# Mutating a nanobody against a ribbon-helix-helix protein

The target is a ribbon-helix-helix domain-containing protein from Pseudomonadota.

Target sequence: MRLEPELWDALLEICEREGQDMSALVRRVEAEGHVGGRTSAVRVFVLDYFRIAATEDGHAAVGHGAPPRLRAAIQTRSAA

Starting nanobody, numbered sequentially: QVQLQESGGGLVQAGGSLRLSCAASGSTDIIGIMGWYRQAPGKLRELVAAISIGGTTYYADSVKGRFTISRDNAKNTVYLQMNSLKAEDTAVYYCNAHGLEDDELEEYWGQGTQVTVSS

Modelled complex:
Amino acid sequence: MRLEPELWDALLEICEREGQDMSALVRRVEAEGHVGGRTSAVRVFVLDYFRIAATEDGHAAVGHGAPPRLRAAIQTRSAA
Amino acid sequence: QVQLQESGGGLVQAGGSLRLSCAASGSTDIIGIMGWYRQAPGKLRELVAAISIGGTTYYADSVKGRFTISRDNAKNTVYLQMNSLKAEDTAVYYCNAHGLEDDELEEYWGQGTQVTVSS
Repeated sequence: MRLEPELWDALLEICEREGQDMSALVRRVEAEGHVGGRTSAVRVFVLDYFRIAATEDGHAAVGHGAPPRLRAAIQTRSAA
Repeated sequence: QVQLQESGGGLVQAGGSLRLSCAASGSTDIIGIMGWYRQAPGKLRELVAAISIGGTTYYADSVKGRFTISRDNAKNTVYLQMNSLKAEDTAVYYCNAHGLEDDELEEYWGQGTQVTVSS
């Protein structure tokens, strides 16, 4: 099974952001590991890297929905 | 298995240009990133430039604006265009590739090609 091109793109972006060479990054991902194997380790690493940086403002800027608790708080404030 | 073969190294005057090529053969469909490292005598090997199958590129700060990496997917070949060469660019340049097959992360290296920049 091949790794998706988007994940290879993401790994190279992470190299640039961190100032880390690709061989070193790959070894780091393997060392952290994942129960699902090396392919899963890469996918989860990339997902977590970008997910940790996500903010509610960032979600709003690209048209993502708000979490239900935040939407409910906004609607309650307007009604009260 | 992947084999990498470099070409294009040599002697060039400072300010000159060279183009390195790296042809991949074998199980090339597993390759996700190809790139170039270099190692000067007495120094650690360093990543110079890389390109992913998606087209994302990386350049070391020391070569930005002077070097350009490109890929010909039909030929499974990457190129490093090196312009405005300086004495500090003198090194052995190694082609490198990363891939994933059967849940194994794979790394491949070429044999190296010497680049010498004379003043």

All structures and effects here come from computation, and none is measured by experiment.

1. What do G32N and H98R together do to complex formation? Prediction: it is strongly disfavoured, and the starting design remains the running best. G32 in CDR1 grazes target W8, while H98 in CDR3 packs against target M22 and S23. The variant has no reliable pose. Either larger side chain might crowd the interface, but their effects cannot be separated.

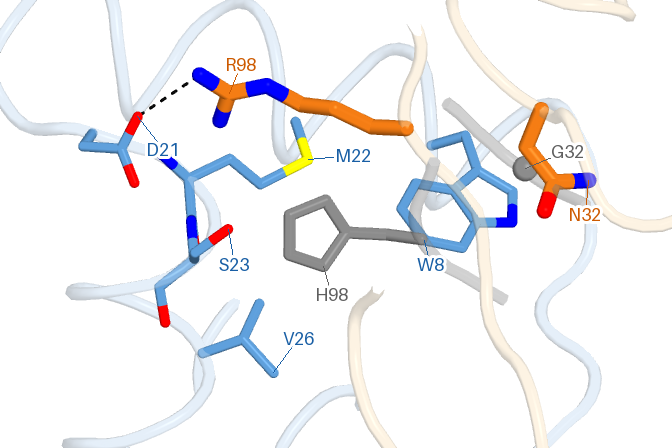
Close-up of G32N and H98R near target W8, M22 and S23, with old side chains gray, new ones orange and target residues blue. Here and below, any dashes link polar atoms that lie close in one sampled model; some don't hold up in repeat predictions, and the text doesn't count them.

2. Suppose we swap in G54E: is that an upgrade for binding? Prediction: no, a large downgrade, so it is dropped. G54 in CDR2 lies just within reach of target P5 and D9. With glutamate there, no convincing complex emerges. A plausible reason is repulsion between the new negative charge and D9.

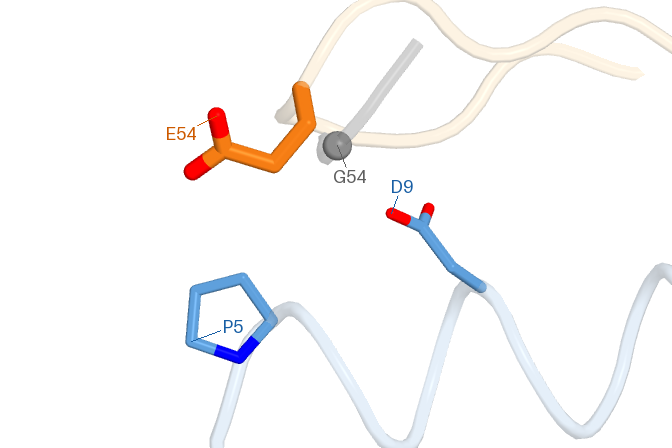
Close-up of G54E with target P5 and D9.

3. How do D103Q and L105N look for binding? Prediction: poor; binding deteriorates, and neither is kept. In CDR3, D103 hydrogen-bonds to the backbone of target R38 and T39 and to the T39 side chain, while L105 packs on target V26, E30 and V42. Q103 makes only a backbone hydrogen bond to R38, and N105 scarcely reaches the target. Losing either the polar network or the hydrophobic packing could account for the decline.

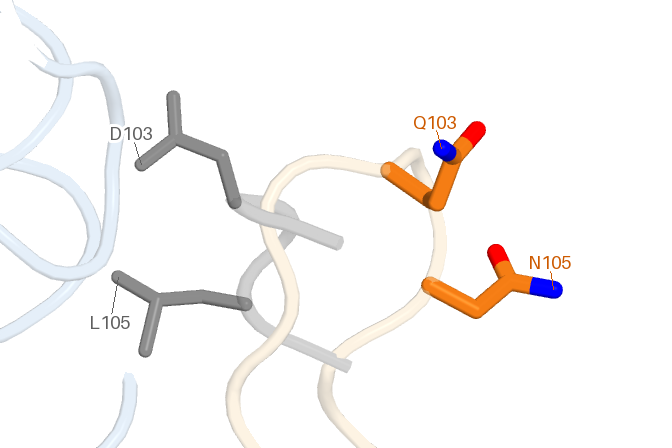
Close-up of D103Q and L105N, with the earlier binder overlaid on the new pose.

4. Does the variant with G32N and D102G outperform the running best? Prediction: no, it underperforms badly and is discarded. G32 only brushes target W8, and D102 in CDR3 only brushes target M1, yet the variant cannot be placed with confidence. Such faint contacts explain little. G32N recurring from variant 1 raises suspicion, although it is never tested alone.

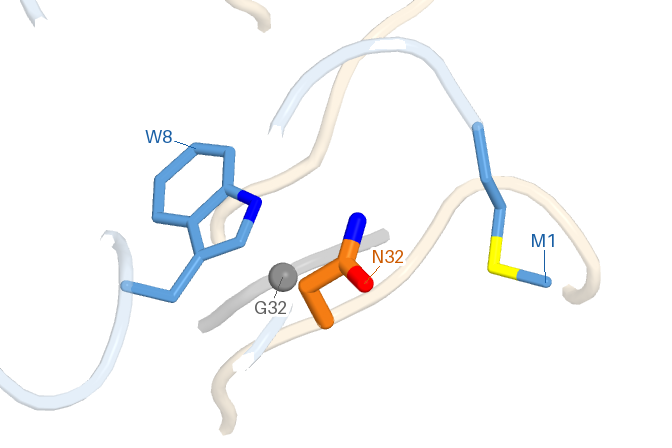
Close-up of G32N with target M1 and W8.

5. Does Y58N compromise recognition of the target? Prediction: no, recognition improves, and this becomes the running best. Y58 in CDR2 packs on target E16. The smaller asparagine instead packs on target L12 and hydrogen-bonds to its backbone, and binder S52 also gains contact with L12. A closer fit of CDR2 against this helix may outweigh the hydrogen bonds lost between framework Y37 and target S23.

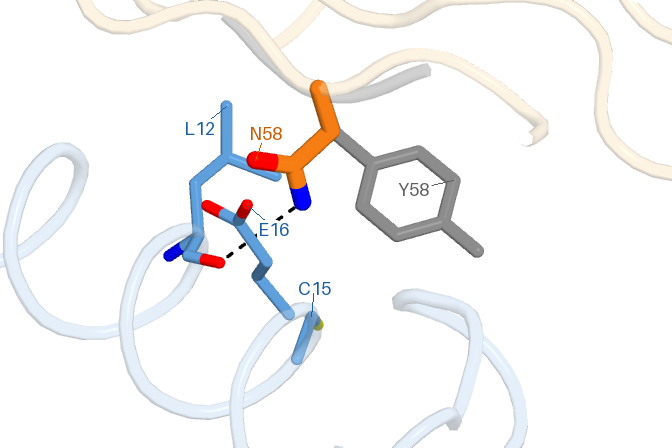
Close-up of Y58N with target L12, C15 and E16.

6. What does L100F do to complex formation? Prediction: it is disfavoured, so the running best keeps its leucine. L100 in CDR3 packs on target L3, W8 and T39; phenylalanine retains the first two and trades T39 for V42. Elsewhere, binder N58 loses its hydrogen bond to target L12, and binder H98 leaves target S23. The ring suits a hydrophobic patch, but here it seems to unsettle other contacts.

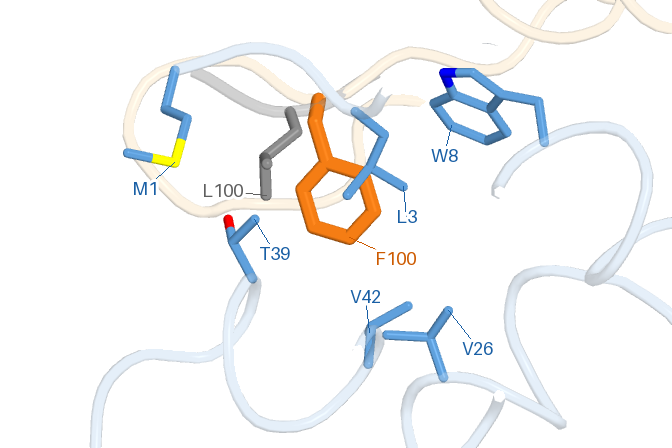
Close-up of L100F with target L3, W8, T39 and V42.

7. Suppose we swap in G54N and H98N: is that an upgrade? Prediction: no, a steep downgrade, and both are dropped. G54 sits at the edge of target D9, and H98 rests on target M22 and S23. No trustworthy pose remains. Losing the histidine's packing is one candidate cause, but the added side chain at 54 could also matter.

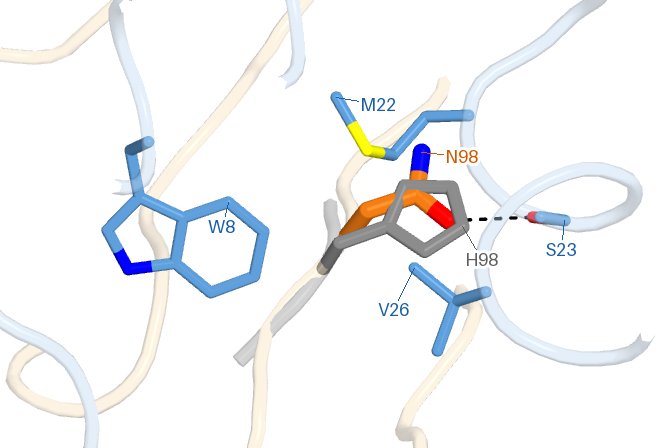
Close-up of H98N with target W8, M22, S23 and V26.

8. How does G54Q look for binding? Prediction: unremarkable, with binding about unchanged, so glycine stays. Where glycine hardly meets target D9, glutamine packs on P5 and D9 and hydrogen-bonds to D9. Binder A50 and S52 lose packing on the same helix, perhaps cancelling the gain. Since the similarly sized glutamine is tolerated, charge looks the likelier problem with G54E.

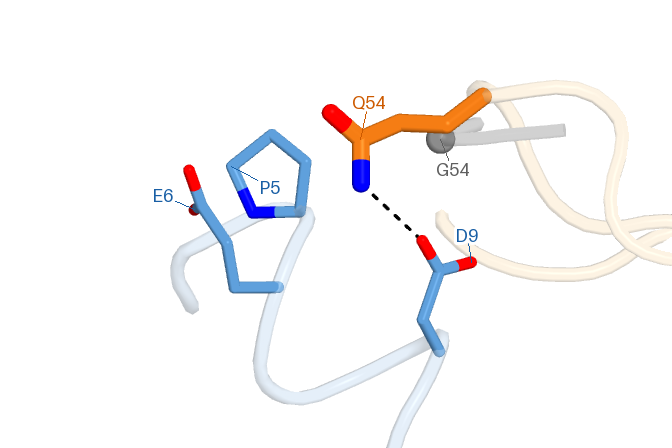
Close-up of G54Q with target P5, E6 and D9.

9. Does the variant with S52Y and H98G outperform the running best? Prediction: no, it falls far short and is set aside. S52 in CDR2 packs on target W8 and L12 and hydrogen-bonds to D9, while H98 covers target M22 and S23. The complex no longer takes a dependable pose. Tyrosine may overfill one site, glycine may leave the other empty, or both.

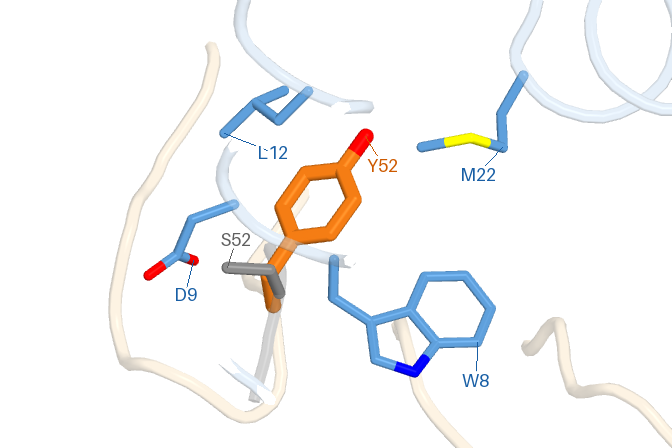
Close-up of S52Y with target W8, D9, L12 and M22.

10. Do S52T and N58D compromise recognition? Prediction: yes, severely, and neither is retained. S52 hydrogen-bonds to target D9, and N58 to the backbone of target L12. Both mutations look modest, yet no credible pose results. Threonine adds a methyl group in a close-packed spot, and aspartate brings negative charge toward an acidic helix; either might be responsible.

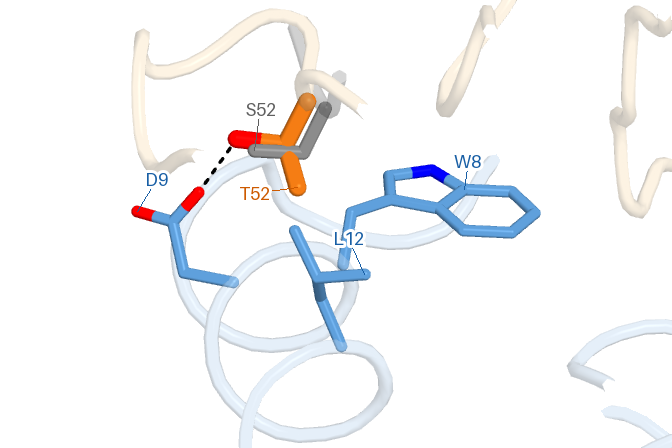
Close-up of S52T with target W8, D9 and L12.

11. What do G32V and S52A do to complex formation? Prediction: it is strongly disfavoured, and the running best stands. V32 packs on target L3 and W8, which glycine hardly engages. A52 still packs on target W8 and L12 but cannot make serine's hydrogen bond to D9. Binder D29 and N58 also lose hydrogen bonds, to target R2 and L12. The added packing and new CDR2 backbone bonds to D9 apparently fail to compensate.

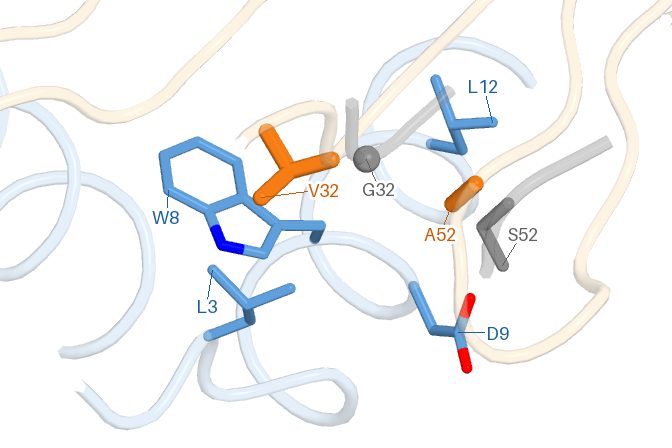
Close-up of G32V and S52A with target L3, W8, D9 and L12.

12. Suppose we swap in L100F and L105F together: is that an upgrade? Prediction: yes, and this variant becomes the running best. F100 keeps leucine's contacts with target L3, W8 and T39 and adds R38. F105 keeps target V26, E30 and V42 and adds W8. The two rings probably fill the hydrophobic surface around W8 more completely. L100F alone is unfavourable in variant 6, so adding L105F reverses the result, though whether L105F would suffice by itself is unknown.

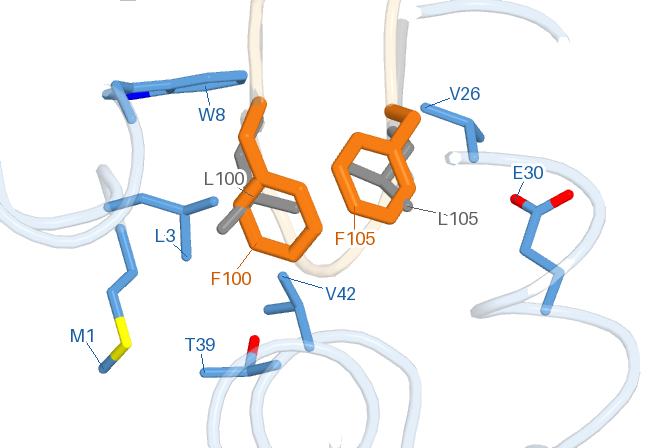
Close-up of L100F and L105F with target L3, W8, V26, E30, T39 and V42.

13. How does N58D look for binding on its own? Prediction: very poor; binding deteriorates sharply, so asparagine stays. In the running best, N58 packs on target L12 and E16. Aspartate does the same but places a negative charge close to E16, and binder Y37 loses its hydrogen bond to target D21. With shape nearly unchanged, repulsion is the likely cause, and it may contribute to variant 10 too.

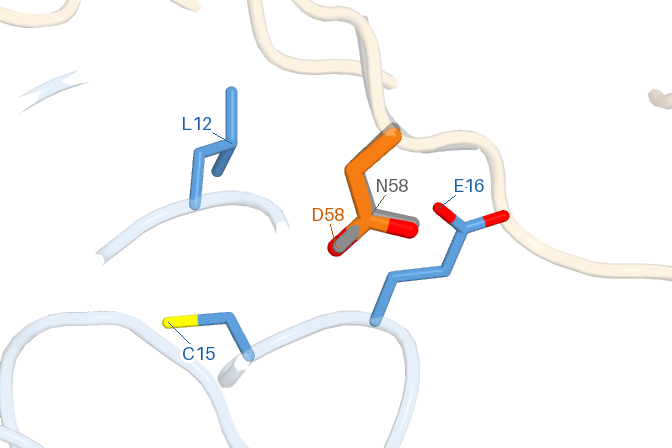
Close-up of N58D with target L12, C15 and E16.

14. Does the T57R variant outperform the running best? Prediction: no, they perform alike, and threonine is kept. T57 in CDR2 only skims target L12 and E16. Arginine could in principle pair with E16, but it too barely reaches that residue and forms no salt bridge.

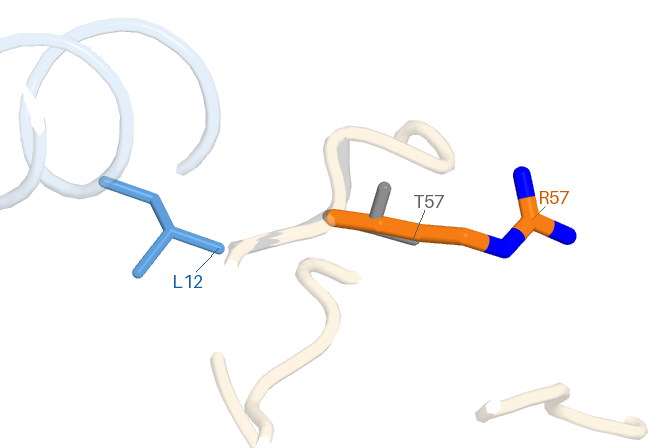
Close-up of T57R with target L12.

15. Does E104Y compromise recognition? Prediction: no, recognition is essentially unaffected, and the mutation is not adopted. E104 in CDR3 forms a salt bridge with target R38, whereas tyrosine packs against that arginine. Aromatic rings often sit well on arginine, so one interaction may simply replace the other.

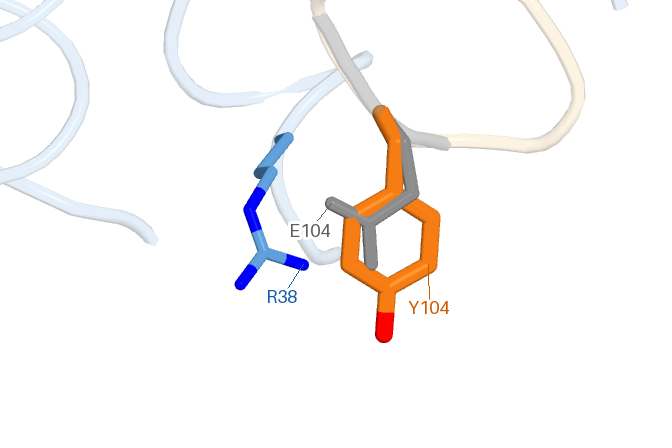
Close-up of E104Y with target R38.

16. What does D29N do to complex formation? Prediction: it is left about the same, so aspartate stays. D29 in CDR1 meets target R2 through packing, a backbone hydrogen bond and a salt bridge. Asparagine preserves all but the salt bridge, which suggests that this charge pair contributes little.

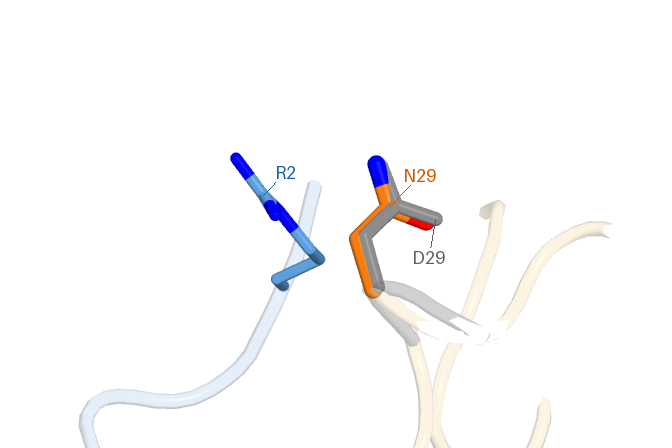
Close-up of D29N with target R2.

The overall best is variant 12, which carries Y58N, L100F and L105F and is predicted to bind far better than the starting design.

Final sequence: QVQLQESGGGLVQAGGSLRLSCAASGSTDIIGIMGWYRQAPGKLRELVAAISIGGTTNYADSVKGRFTISRDNAKNTVYLQMNSLKAEDTAVYYCNAHGFEDDEFEEYWGQGTQVTVSS

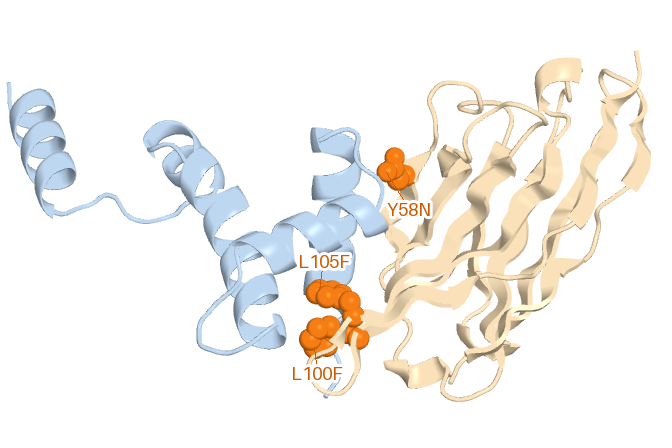
The whole final complex, with the target pale blue, the binder pale orange and the side chains that differ from the start as orange spheres.

What does this target want from a binder? The predictions favour hydrophobic cover around target W8 and its neighbours L3, L12, M22, V26 and V42, supplied by binder I33 and I53 and by phenylalanines at 100 and 105 together. Along the target helix bearing D9 and E16, they favour small, uncharged residues: serine at 52 to hydrogen-bond to D9, glycine or glutamine at 54, and asparagine at 58.

They also support keeping binder D103 against target R38 and T39, H98 against target M22 and S23, and glycine at 32. That advice is less certain, because these positions, like 52, change only in paired mutations. Positions 29, 57 and 104 tolerate the substitutions tried. The clearest things to avoid are negative charge at binder positions 54 and 58, and phenylalanine at 100 while 105 remains leucine.